Side-chain substitutions in a minibinder designed against the toxin YoeB

The target was the bacterial toxin YoeB, with the sequence: MNPNNTLSLKFDDNAWEDYLFWQKTDKQTLKRINELIKNARRTPFEGIGKPEPLKGELAGFWSRRIDREHRLVYTVEDDTLVLAACRYHYQ

The starting minibinder had the sequence: VNDLNINYGKLSEEELEELLGEYVRAIARFNRRKASGEKLTATDEKTARQYAVLYWRVEAALAKIRQ

In silico complex, binder last:
Amino acid sequence: MNPNNTLSLKFDDNAWEDYLFWQKTDKQTLKRINELIKNARRTPFEGIGKPEPLKGELAGFWSRRIDREHRLVYTVEDDTLVLAACRYHYQ
Amino acid sequence: VNDLNINYGKLSEEELEELLGEYVRAIARFNRRKASGEKLTATDEKTARQYAVLYWRVEAALAKIRQ
Repeated sequence: MNPNNTLSLKFDDNAWEDYLFWQKTDKQTLKRINELIKNARRTPFEGIGKPEPLKGELAGFWSRRIDREHRLVYTVEDDTLVLAACRYHYQ
Repeated sequence: VNDLNINYGKLSEEELEELLGEYVRAIARFNRRKASGEKLTATDEKTARQYAVLYWRVEAALAKIRQ
């Protein structure tokens, strides 16, 4: 259990590649992603970036807004925030 | 899943729709196993998340073609 009620963090492979993309190309977007991750680790279902549950084939995932074009997509498994993607958006 | 290396921007609408169907069926198989009470392994959960990401990427590519 995280001593601050903060979830552990795991990057799935695609989310890590997206993160590296931002690290190489856009530090301001990377800073925004870091803020979203920090908030989501403490309060995964509320907070900044307009968190909302995804539906249909993506049921079980949540989305937070990075900017007009990009979303942070994640789920919670066993006290871990699992990042699935942080580039592009669905819809 | 090897499909993570596909360049979806180079595929036709028909090819994307075929992949979409494949990913939807794969997701449905995992969902049926969970609905039957099975507890998926960590590896199976990771694979299911990979199909969800692939689904999302194909939908994004289709949206660009259809805009």

All structures and effects on binding were predicted computationally, and none was measured by experiment.

The first step concerned W56Y+E59L, and predicted binding worsened. The binder's Trp56 had rested against target Arg71, Val73, Ala85, Tyr88, His89 and Tyr90. In a shifted pose, the smaller tyrosine met Leu58, Val73, Ala84 and Tyr90 instead, while binder Leu59 touched target Tyr90 as the glutamate had. Loss of the broad indole ring was a plausible cause, although the two substitutions were not separated.

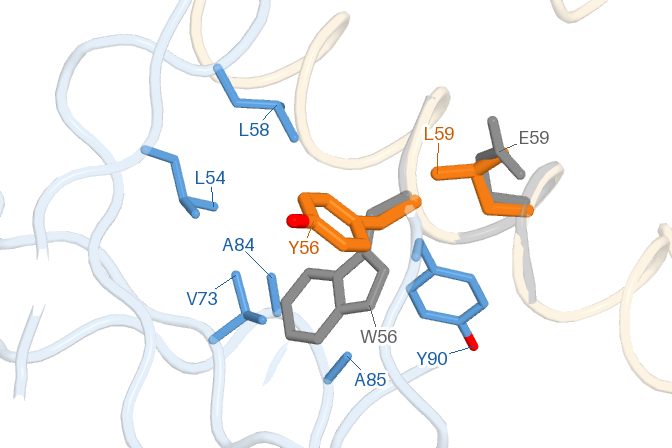
W56Y+E59L near target Leu58, Val73 and Tyr90, with the old binder laid onto the new pose (old side chains gray, new ones orange, target residues blue). In every panel, a dashed line is a polar contact in that particular model; the discussion ignores those that don't recur across predictions.

The starting design was next modified through V24Y+A60W, and its predicted affinity fell. Binder Tyr24 lay against target Glu57 as valine had, and Trp60 reached target Tyr88, whereas alanine had only grazed His89. Elsewhere, binder Tyr55 lost its contact with target Leu58, which may have outweighed the added aromatic packing.

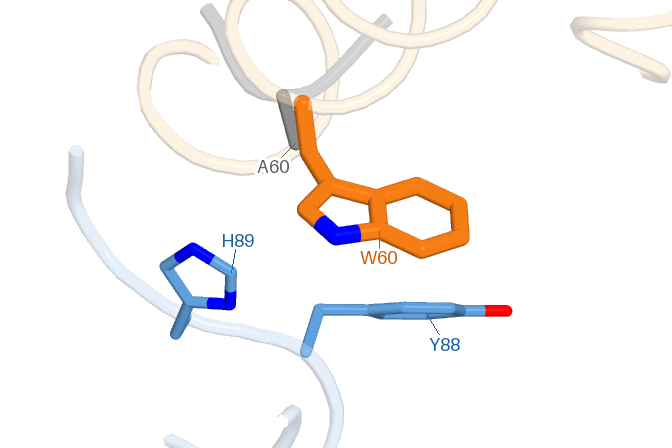
A60W beside target Tyr88 and His89.

Our model estimated that A52E+A60H greatly diminished binding. The variant could not be placed reliably, so its contacts were unknown. Binder Ala52 had sat against target Phe61, and Ala60 at the edge of target His89. A carboxylate pressed against the phenyl ring would shed water without gaining a charged partner, which may explain the loss.

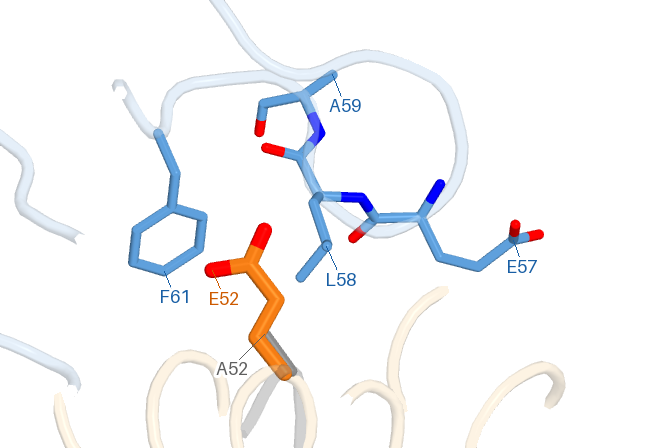
A52E, superimposed on the earlier pose, near target Glu57, Leu58 and Phe61.

After R49A+A60F, the binder was predicted to bind far more loosely, and no dependable pose emerged. Binder Arg49 had formed salt bridges with target Asp12 and Glu77 and packed against Phe61 and Val82, despite the nearby positive charge of Lys10. Alanine offered neither the charge nor the reach for this role, though the binder's bulky Phe60 may also have contributed.

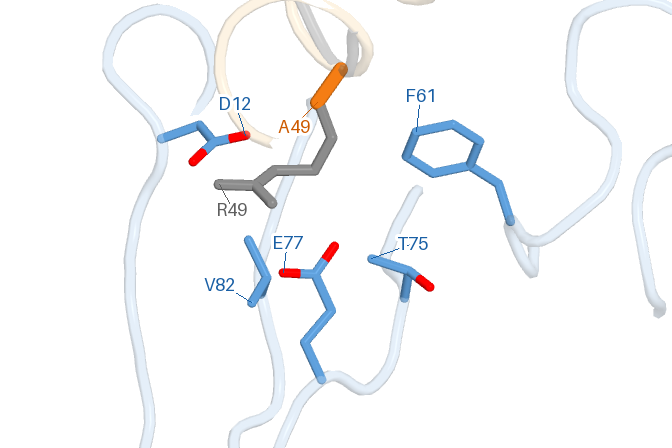
R49A, superimposed on the earlier pose, among target Asp12, Phe61, Glu77 and Val82.

The next step concerned R49H+R57Q, and predicted binding worsened sharply, leaving the binder's placement uncertain. Histidine, short and mostly neutral, was unlikely to span target Asp12 and Glu77 as arginine had. Since binder Arg57 had only brushed target Asn14, position 49 was the more probable source of the loss.

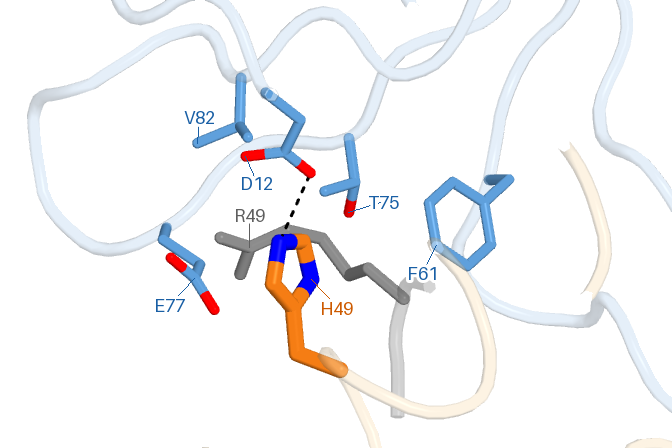
R49H with target Asp12, Phe61, Thr75, Glu77 and Val82.

When the binder was modified through R49L+Y55F, its predicted affinity fell steeply and its pose was unresolved. Both replacements could still offer nonpolar packing, but leucine could not form salt bridges with target Asp12 and Glu77, and phenylalanine lacked the hydroxyl through which binder Tyr55 had hydrogen-bonded to target Glu57. Hydrophobic contact alone therefore seemed insufficient at one or both positions.

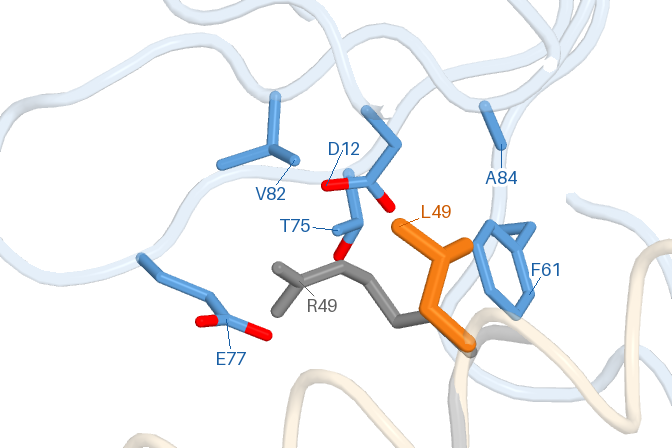
R49L, overlaid on the earlier pose, near target Asp12, Phe61, Glu77 and Val82.

Our model estimated that R49H+E59F severely diminished binding, and it gave no trustworthy arrangement of the complex. Binder Glu59 had lain against target Tyr90, a reasonable neighbour for phenylalanine. Any benefit there apparently failed to offset removal of the arginine that paired with target Asp12 and Glu77.

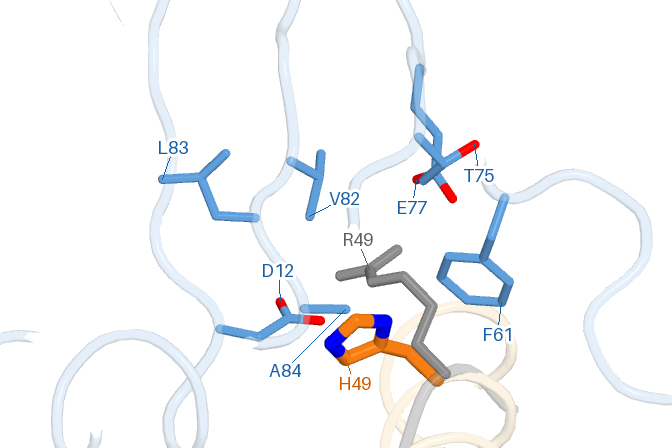
R49H, overlaid on the earlier pose, beside target Asp12, Phe61, Glu77 and Ala84.

After E45S+A52L, the binder was expected to bind more loosely. Serine removed a negative charge from beside target Glu77 but scarcely touched that residue. Leucine kept the contact with target Phe61 and added Leu58, while binder Trp56 lost target Ala85. Both substitutions looked locally reasonable, so the contacts did not clearly explain the result, although leucine may have crowded a site better suited to alanine.

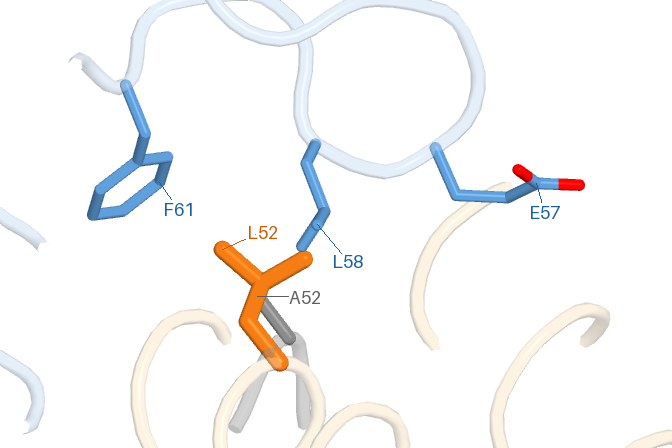
A52L with target Glu57, Leu58 and Phe61.

For Y55R+A60G, the predicted consequence was weaker binding, and the new contacts could not be assigned with confidence. Binder Tyr55 had hydrogen-bonded to target Glu57 and packed against both Glu57 and Leu58. Arginine might have paired with the acid but lacked the ring, and glycine, near target His89, may have destabilised the binder's second helix.

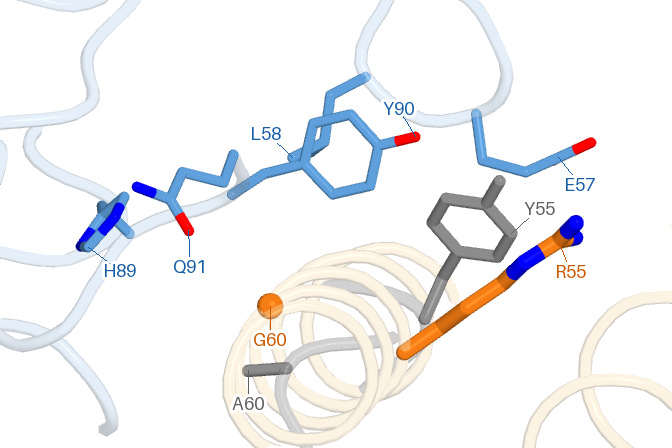
Y55R+A60G near target Glu57, Leu58, His89 and Tyr90.

The starting design, still the baseline, was then modified through E45R+A60V, and its predicted affinity rose. Where binder Glu45 had faced the like charge of target Glu77, arginine packed against that residue and formed salt bridges with it and Asp78. Binder Val60, like alanine, only skimmed target His89, so the charge reversal was the likelier cause. Binder Lys46 lost its salt bridge to target Asp13, and Trp56 its contact with target Arg71. Both substitutions entered the baseline.

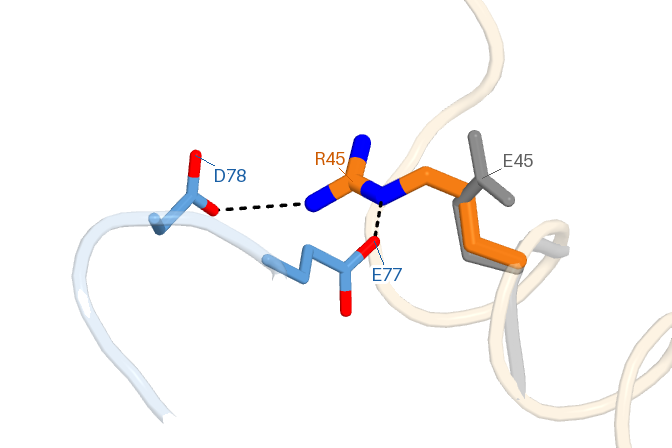
E45R beside target Glu77 and Asp78.

Our model estimated that R49Q+Y55K greatly diminished binding relative to this new baseline, with no reliable pose. Glutamine could not reproduce the salt bridges from binder Arg49 to target Asp12 and Glu77, and lysine replaced the ring lying on target Glu57 with a flexible chain. The binder's new Arg45 evidently did not compensate for the pair.

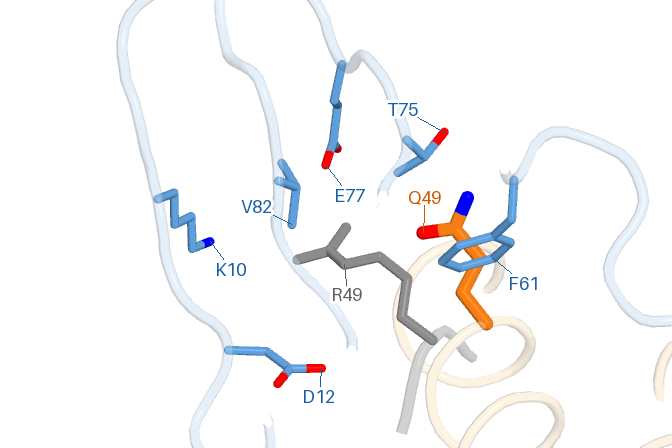
R49Q among target Lys10, Asp12, Phe61, Glu77 and Val82.

After L54V+R57H, the binder was predicted to bind more tightly. In the baseline, binder Arg57 had formed a salt bridge with target Asp18, hydrogen-bonded to Asn14 and the Arg87 backbone, and touched Tyr88. Histidine instead packed against target Tyr88 and His89, with backbone hydrogen bonds to both. Binder Leu4 and Asn7 also gained contacts with target Asn14 and Gln91 respectively, although Arg45 lost its bridge to target Asp78. Position 54 made no consistent target contact before or after, so closer engagement of the target's terminal loop was a plausible explanation. Both substitutions were carried forward.

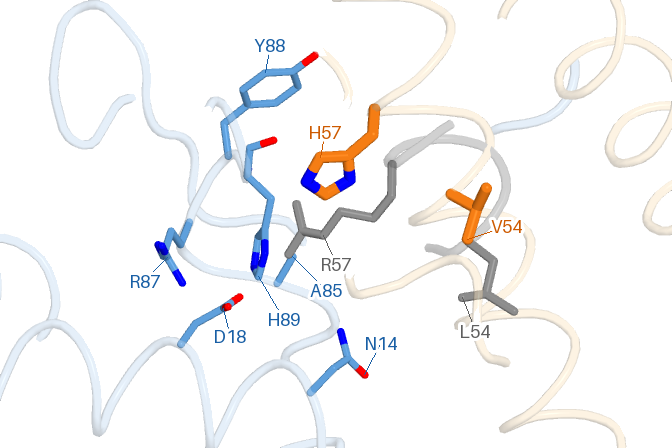
L54V+R57H with target Asn14, Asp18, Arg87, Tyr88 and His89.

The following step concerned K46T+W56E, and predicted binding worsened greatly, with no credible placement of the binder. In this baseline, binder Lys46 again paired with target Asp13, and Trp56 lay against target Leu58, Arg71, Val73 and Tyr88. Threonine could not keep the salt bridge, and glutamate probably suited the largely nonpolar tryptophan site poorly, even with Arg71 nearby.

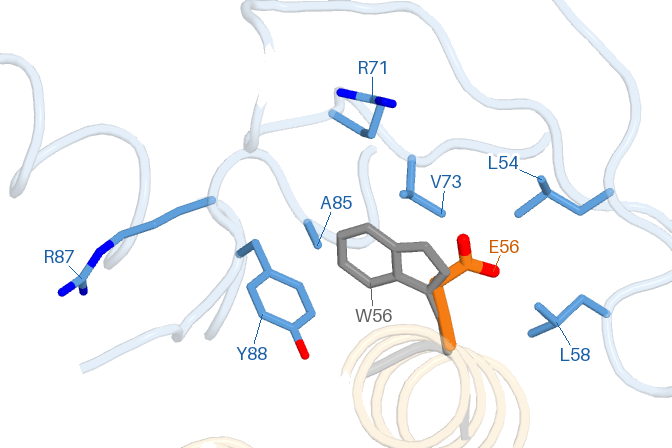
W56E, superimposed on the earlier pose, among target Leu58, Arg71, Val73 and Tyr88.

When the baseline was modified through K46Y+Y55R, its predicted affinity fell sharply and the pose was again uncertain. The pair removed both the charge that had engaged target Asp13 and the ring that had covered target Glu57 and Leu58. Either loss could have mattered, as every variant altering either position had fared poorly.

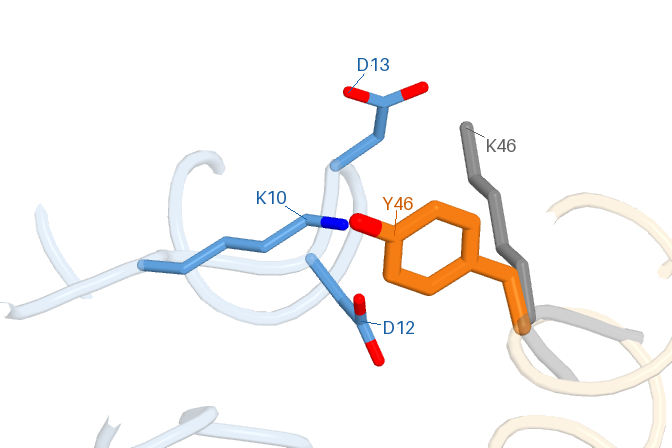
K46Y, overlaid on the earlier pose, near target Lys10, Asp12 and Asp13.

Our model estimated that V53I+H57F diminished binding. Isoleucine kept valine's contact with target Ala84 but exchanged Ala85 for Asn14. Phenylalanine also met target Asn14, giving up histidine's packing and hydrogen bonds at Tyr88 and His89, and binder Asn7 and Ala61 lost their hydrogen bonds to the same loop. Restored interactions of binder Arg45 with target Asp78 and of binder Tyr55 with target Glu57 apparently did not make up the difference.

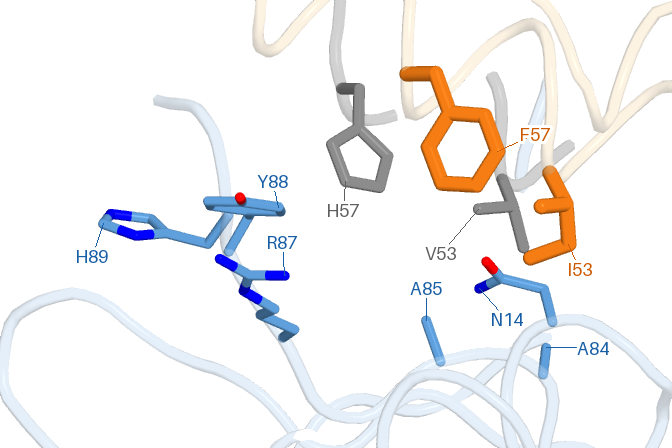
V53I+H57F with target Asn14, Ala84, Ala85, Tyr88 and His89.

After V53M+H57M, the binder was expected to bind more tightly, and both substitutions were retained. In a shifted pose, binder Met53 kept target Ala84 and reached Phe61 in place of Ala85, whereas binder Met57 left target Tyr88 and His89 and only grazed Asn14. Binder Arg45 regained its packing on target Glu77 and its bridge to Asp78, and binder Tyr55 its hydrogen bond to target Glu57, while the binder's Leu4 and Asn7 lost their contacts. The preceding step had made similar exchanges, so the difference may have lain in flexible Met53 reaching target Phe61, or in the new pose.

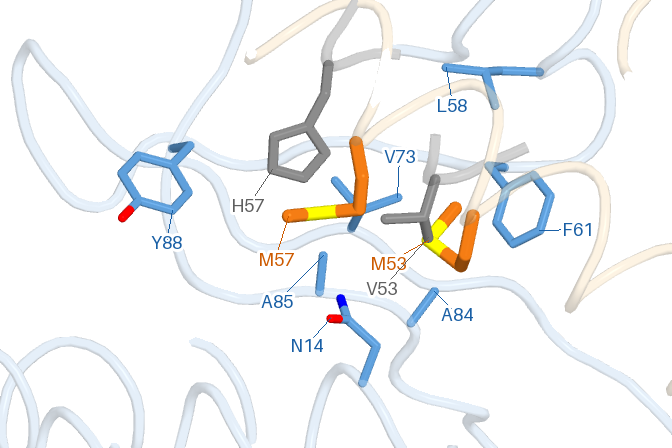
V53M+H57M near target Asn14, Phe61, Ala84 and Tyr88.

This design, carrying E45R+V53M+L54V+R57M+A60V, was the best overall, with a confidently modelled interface and far better predicted binding than the start. Its sequence was: VNDLNINYGKLSEEELEELLGEYVRAIARFNRRKASGEKLTATDRKTARQYAMVYWMVEVALAKIRQ

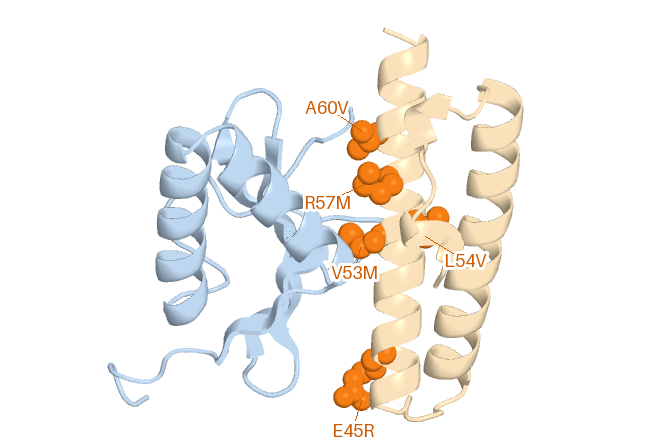
The whole final complex, with the target pale blue, the binder pale orange and side chains that differ from the start as orange spheres.

Because substitutions always came in pairs, the preferences of single positions remained inferences. The predictions favoured an interface carried by the binder's second helix, supported by Val24 and Ile27 of the first helix against target Glu57. They favoured arginine at binder positions 45 and 49, facing the acidic patch of target Asp12, Glu77 and Asp78, and a small Ala52 with a long, flexible Met53 against target Phe61. Binder Tyr55 supplied both a ring and a hydrogen bond at target Glu57 and Leu58, while Trp56 covered the surface formed by target Leu58, Val73, Ala85, His89 and Tyr90. Binder Glu59, Val60 and Lys64 lined the target loop from Tyr88 to Tyr90, and position 57 did not need close contact. The predictions disfavoured variants that replaced the binder's Arg49, Tyr55 or Trp56, put an acid at position 52 or 56, or placed an aromatic residue or glycine at position 60.